The target is the desulfoferrodoxin ferrous iron-binding region from Desulfurobacteriaceae.

Target sequence: MKVFGPEPEGKRKHTPVIEAPAKVKKGEWFDVKVVVGKDIAHPNTKEHWIAHISLWAGDFLVAKADLEPEKAASEVIFKVKLEETTTLTAHAYCNLHGLWHSEEVTVEVEE

Starting minibinder sequence: GSGRETLAEFERRARAELEANEEAWMARIRAKGYSSFEDLSEAEKVVIFEAAVRRGMSEEEFRAHLREMFGENGEEAFRRVMEAAREEARR

Folding the sequences together gives this model.
Amino acid sequence: MKVFGPEPEGKRKHTPVIEAPAKVKKGEWFDVKVVVGKDIAHPNTKEHWIAHISLWAGDFLVAKADLEPEKAASEVIFKVKLEETTTLTAHAYCNLHGLWHSEEVTVEVEE
Amino acid sequence: GSGRETLAEFERRARAELEANEEAWMARIRAKGYSSFEDLSEAEKVVIFEAAVRRGMSEEEFRAHLREMFGENGEEAFRRVMEAAREEARR
């Protein structure tokens, strides 16, 4: 889903996808992967690339990665720890087409 | 926390980043003085279109703008840009 700006590029190329466990233990570190261009690859050139990817728990940033064109793929694995059941979103910024967000992913936290 | 950027603040900053990038691209394009649409990279073509949309140009205004930029080639440039934009919107 595009957050702002015109919509001249395809949604499939830009929308980040979160891959995370459905359940984790309270206080344990786990991996959250965010991928852009899973279905249709996004360009990755000095002129056109995904410049940053961020992971959010509601209004609060969990982590952000700045990506160099051609040198870093448009996917990131964040090591995350949660204290309670949390709904995550990811945001990806294309330098030409603006900011795009993922569907929500809820990670259940158990004892 | 008072020192942490909210999502709304981040979105505003990302919008400003996009606008600054567009302005830098447009300045470079103007400085090069391209005479043909075919001389533009794909990124430069995207920027020209996005700038027009952001400024609220009608299709008629954008067509006129491209004719001013490219002369006789402006009509073909307009058709190519509009075709590419419509194709992307369908994906």

All structures and changes in binding here are computational predictions, unconfirmed by measurement.

How does W25R+E50V compare with the starting design, the first incumbent?

Result: The mutant ranks lower. Binder Trp25 rests against target Glu47, whereas Arg25 touches target Leu96 and hydrogen-bonds to the Asn95 backbone. Binder Asn21 loses its own bond to that backbone, so arginine may merely displace an existing partner. Binder position 50 only grazes the target either way.

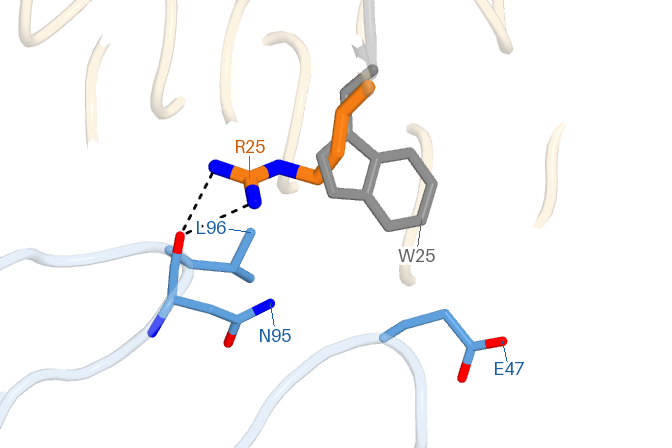
W25R near target Glu47, Asn95 and Leu96, with the old side chain gray, the new one orange and the target's residues blue. The close-ups each come from a single predicted structure, whose polar contacts are dashed; the description keeps to bonds found in a majority of the models.

What does L18Q+A43E+E50R do?

Result: It ranks far lower, and its position on the target is uncertain. In the incumbent, binder Leu18 lies against target Phe4, Tyr93, Leu96 and Gly98, a largely nonpolar patch that probably suits glutamine poorly. A43E could also bring a negative charge beside target Glu47.

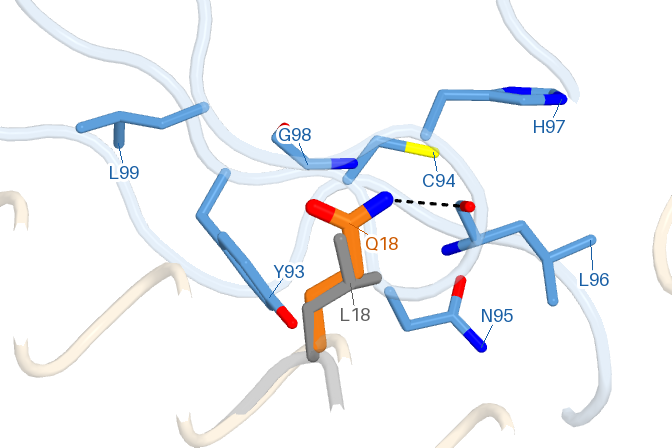
L18Q beside the target stretch from Tyr93 to Leu99.

Where does A14D+E50R rank?

Result: Far lower, with no dependable model of the complex. Binder Ala14 sits against target Tyr93 and Leu99, where burying an aspartate would likely be costly. E50R also appears in the previous mutant, however, and could contribute to both losses.

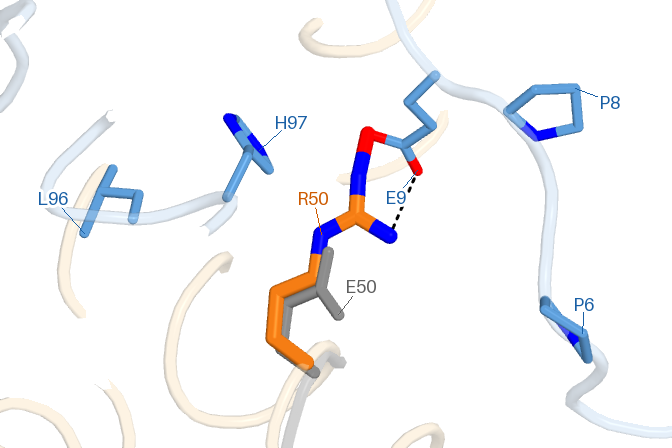
E50R with target Glu9, Leu96 and His97.

How does R15M+E50W fare?

Result: It ranks about level, so the incumbent stays. Binder Met15 gives up the contact that Arg15 makes with target Phe4. In return, binder Trp50 leans on and hydrogen-bonds to target His97, which Glu50 only brushes, and binder Val47 reaches target Leu96. These changes may offset one another.

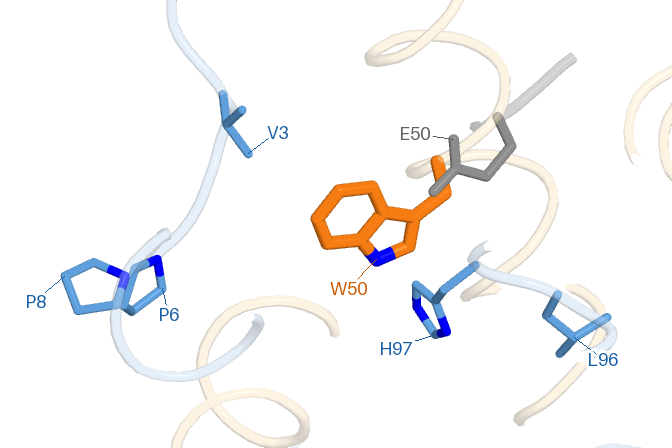
E50W with target Pro8, Leu96 and His97.

What follows from F10I+E11I+A43M?

Result: The mutant underperforms heavily in silico and cannot be placed reliably. Binder Phe10 spans target His52, Trp56, Lys64 and Leu99, while binder Glu11 also touches that leucine. A smaller, branched isoleucine may fail to cover the ring's footprint, though no swap is isolated here.

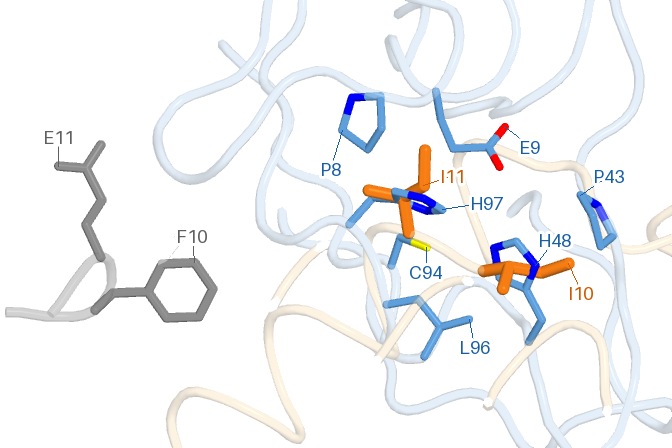
F10I+E11I laid onto the earlier design's pose, with target Glu9, His48, Leu96 and His97.

How does E11F+A43R compare?

Result: It ranks far lower, with no trustworthy binding geometry. Binder Glu11 ordinarily meets target Leu99, and binder Ala43 meets target Glu47. An aromatic ring near leucine and an arginine near glutamate both sound complementary, so the old contacts do not explain the loss.

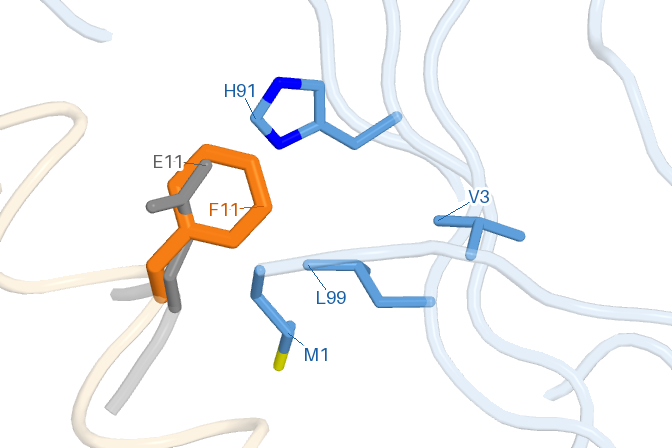
E11F with target Val3, His91 and Leu99.

What happens with L7S+F10M?

Result: It underperforms by a wide margin in silico, and its placement is unresolved. Binder Leu7 lies against target Trp56 and His91 and shares a backbone hydrogen bond with target Asp59. Serine offers much less nonpolar surface, while methionine lacks the flat ring of binder Phe10. Either could loosen the fit around target Trp56.

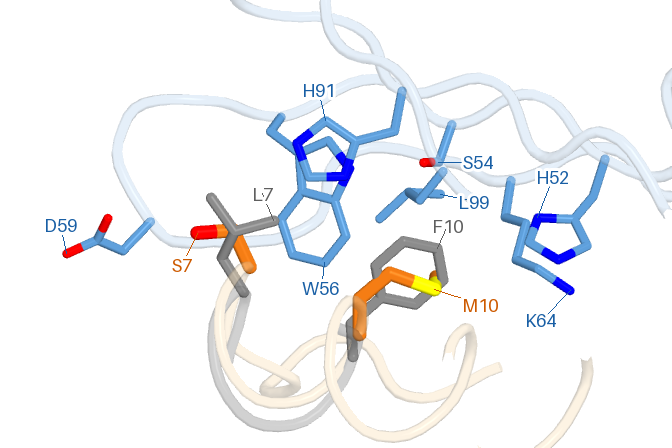
L7S+F10M with target His52, Trp56, Asp59 and His91.

Where does F10W+A85S stand against the incumbent?

Result: It ranks lower. Binder Trp10 keeps the target partners of Phe10 and adds His91, while binder position 85 makes no lasting contact before or after. The contacts leave the drop unexplained, although the larger ring may fit less comfortably.

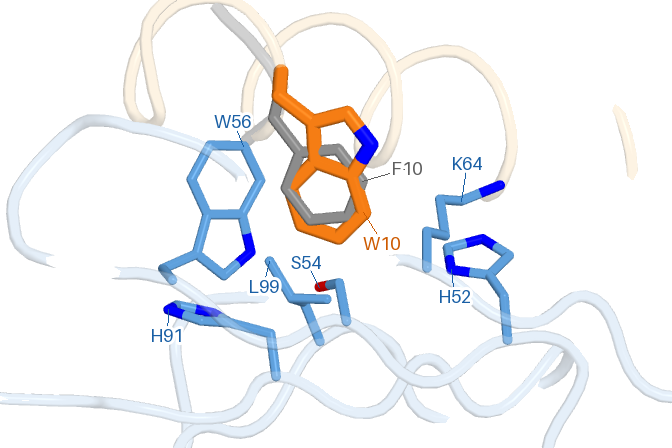
F10W among target His52, Trp56, Lys64, His91 and Leu99.

What is the effect of R15Y+E17S?

Result: The mutant ranks far lower and lacks a credible bound arrangement. Binder Glu17 hydrogen-bonds to target His52 and rests on Tyr93, and serine is probably too short to do the same. Since binder Arg15 loses its target Phe4 contact without a net penalty in R15M+E50W, E17S is the likelier cause, though tyrosine's bulk could matter.

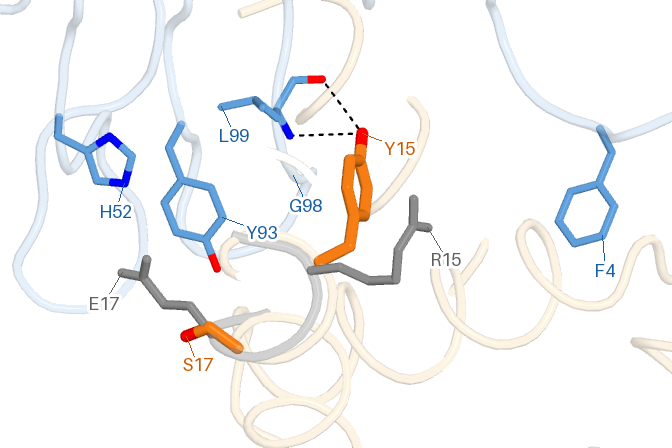
R15Y+E17S with target Phe4, His52 and Tyr93.

How does L7R+E50K+R91H perform?

Result: It underperforms in silico. Binder Arg7 retains leucine's contacts and adds a hydrogen bond to target Thr89, while binder Glu11 gains one to target His91. The binder's own His91 removes a like-charge pairing with target Lys13 and reaches Ile40, and binder Lys50 remains peripheral. These apparent gains do not account for the outcome.

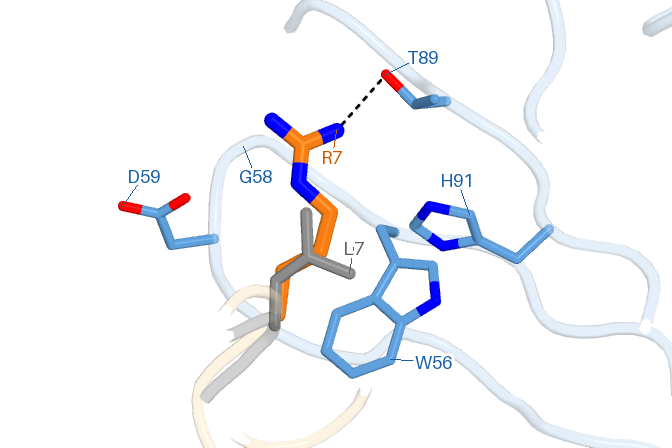
L7R with target Trp56, Asp59, Thr89 and His91.

What does L7M+A14L do to the ranking?

Result: It is essentially unchanged, and neither swap is kept. Binder Met7 still covers target Trp56 and His91 but loses the backbone bond to Asp59. Binder Leu14 extends alanine's reach to target Phe4 and His52, and binder Val47 meets target Leu96, while binder Leu18 stops leaning on target Tyr93. Position 14 thus seems able to accommodate a larger nonpolar group.

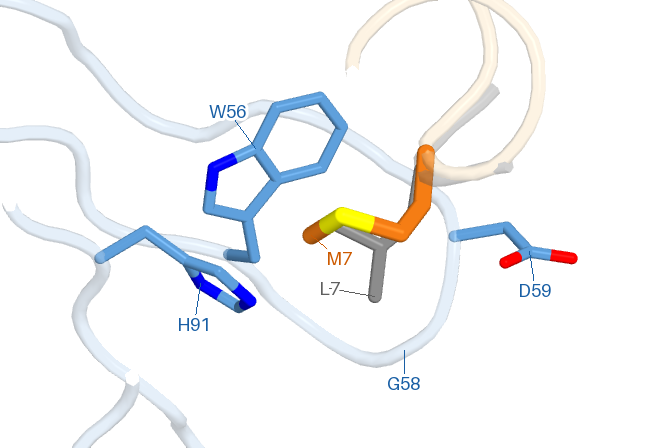
L7M with target Trp56, Asp59 and His91.

How does R4Q+E17M+N21L fare?

Result: It ranks far lower, leaving the complex poorly defined. Binder Arg4 has no stable target partner, but binder Glu17 and Asn21 hydrogen-bond to target His52 and the Asn95 backbone, respectively. Nonpolar replacements cannot reproduce those bonds, a plausible source of the loss.

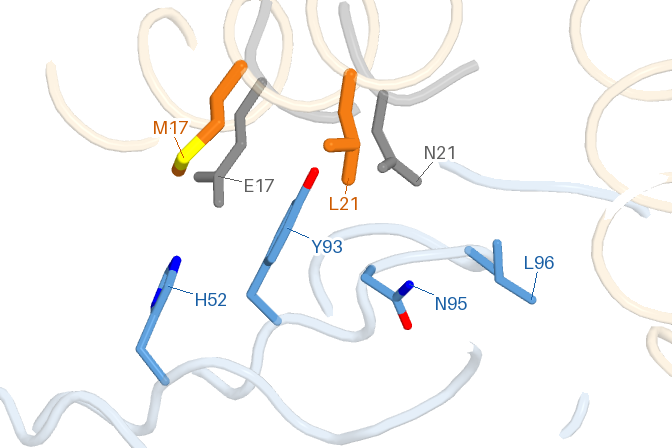
E17M+N21L with target His52, Tyr93 and Asn95.

Where does E17R+F49Y rank?

Result: Far lower, and its contacts cannot be read reliably. Binder Phe49 does not consistently touch the target in the incumbent, which points toward E17R. That swap reverses the charge facing target His52 and replaces a hydrogen-bond acceptor with a longer donor.

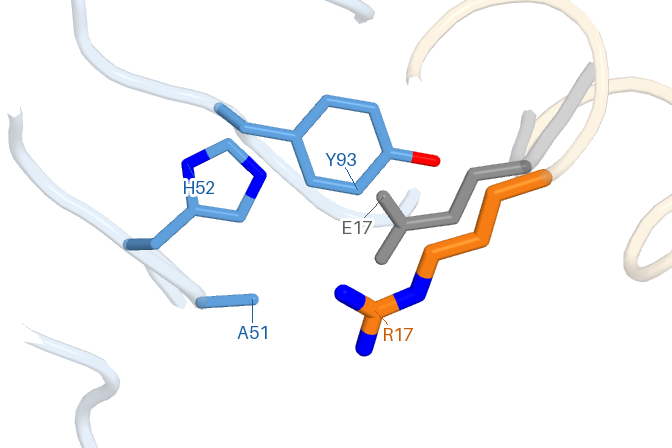
E17R with target Ala51, His52 and Tyr93.

What comes of R4K+A14R?

Result: The mutant strongly underperforms in silico, with no settled placement. R4K is a conservative swap at a binder position without lasting contact. More likely, the site by target Tyr93 and Leu99 disfavors charge at binder position 14, consistent with the aspartate and leucine mutants.

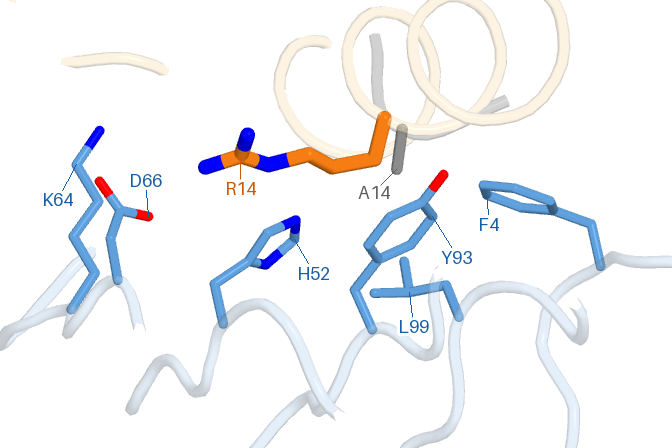
A14R with target Phe4, His52, Tyr93 and Leu99.

How does A43V+V46I+V53A compare?

Result: It ranks higher and becomes the incumbent. On the binder's second helix, Val43 keeps alanine's contact with target Glu47 and adds Leu96. Binder Ile46 stays against target Leu96 but loses His97, and binder position 53 still has no regular partner. Elsewhere, binder Glu88 gains a backbone hydrogen bond to target Lys13. Slightly larger nonpolar groups may fit target Leu96 more snugly, but no single swap can be credited.

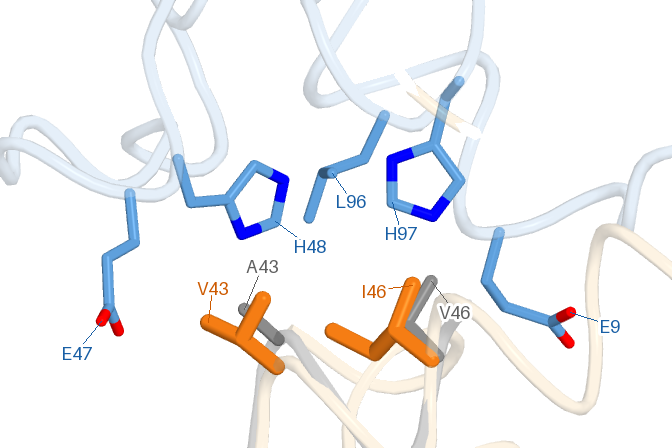
A43V+V46I with target Glu47, Leu96 and His97.

What does T6M+N21D do to this incumbent?

Result: The mutant ranks far lower, and how it would sit is unclear. Binder Thr6 only skims target Trp56 and Asp59, whereas binder Asn21 bonds to the target's Asn95 backbone. Aspartate lacks asparagine's hydrogen-bond donor and adds a charge, which may break that link.

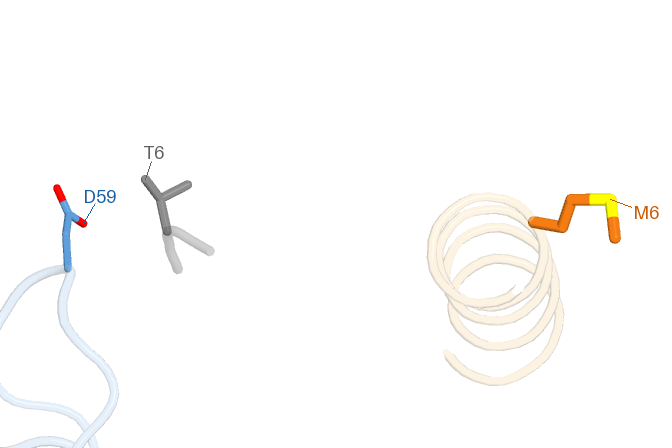
T6M laid onto the earlier design's pose, beside target Asp59.

How does E22L+R91Q perform?

Result: It outperforms the incumbent in silico and replaces it. Binder Arg91 simply rests against target Lys13. Neutral Gln91 hydrogen-bonds to that lysine, pairs its backbone with target Arg12 and touches Ile40. Binder Glu88 shifts its backbone bonding from target Lys13 to Gly10, and binder Ile46 regains target His97. Binder Leu22 newly grazes target Leu96. The contacts suggest a better-seated binder tail, although either swap may contribute.

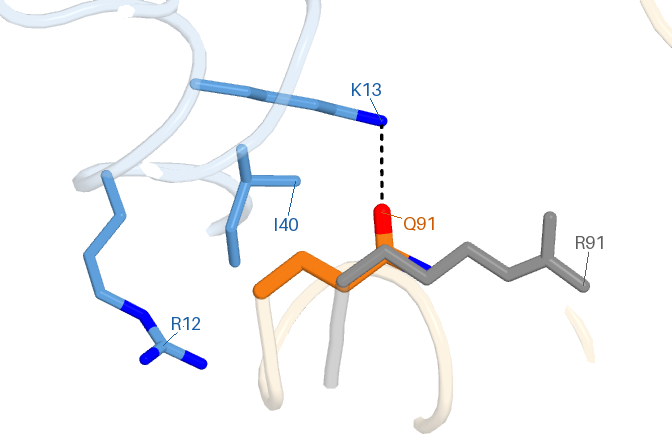
R91Q with target Arg12, Lys13 and Ile40, the old binder laid onto the new pose.

What is the effect of L7Q+V43K?

Result: The mutant ranks far lower. Binder Gln7 stays against target Trp56 and His91 and adds hydrogen bonds to Gly58 and His91, but loses the backbone-to-backbone bond with Asp59. Binder Lys43 abandons target Leu96 and only skims the region around Glu47. Binder Glu11, Glu88 and Gln91 lose bonds to target His91, Gly10 and Arg12, respectively, while binder Glu50 and Ala89 gain bonds to target His97 and Gly10. The new polar links apparently fail to repay the losses.

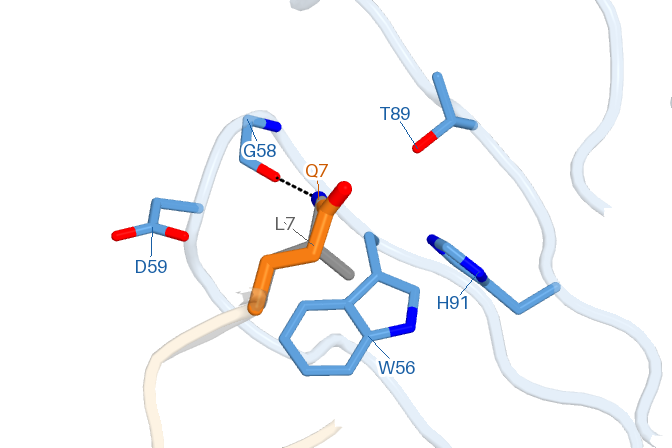
L7Q with target Trp56, Gly58, Asp59 and His91.

The best design overall carries E22L+A43V+V46I+V53A+R91Q and ranks far higher than the start, with a confidently predicted interface.

Final sequence: GSGRETLAEFERRARAELEANLEAWMARIRAKGYSSFEDLSEVEKIVIFEAAARRGMSEEEFRAHLREMFGENGEEAFRRVMEAAREEARQ

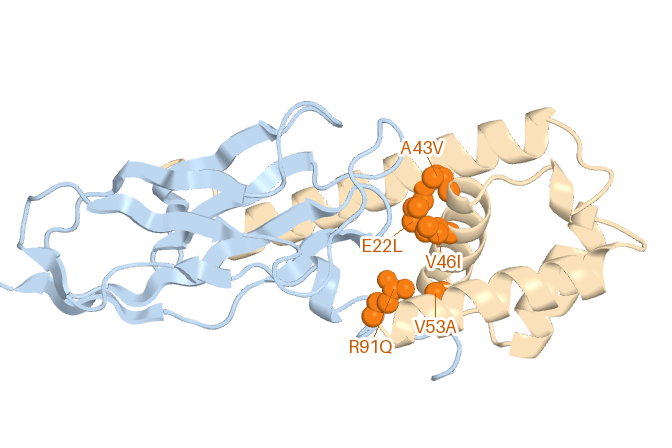
The whole final complex, with the target pale blue, the binder pale orange and side chains that differ from the start as orange spheres.

The predictions favor preserving the contact face of the binder's first helix. That means leucine or methionine at position 7 and phenylalanine at 10 against target Trp56, alanine or leucine at 14 against target Leu99, and leucine at 18 against target Tyr93 and Leu96. Binder Glu17 and Asn21 supply the accompanying hydrogen bonds to target His52 and Asn95. On the second helix, the favored residues are the branched, nonpolar Val43 and Ile46 around target Leu96. At the binder's tail, they are Glu88, which forms a salt bridge with target Lys13, and a neutral, hydrogen-bonding Gln91.

The predictions disfavor polar or charged residues at binder position 7, charge at 14 or 43, glutamine at 18, and replacing binder Phe10, Glu17 or Asn21. Because every mutant combines swaps, these preferences are inferences, and added contacts alone do not ensure stronger predicted binding.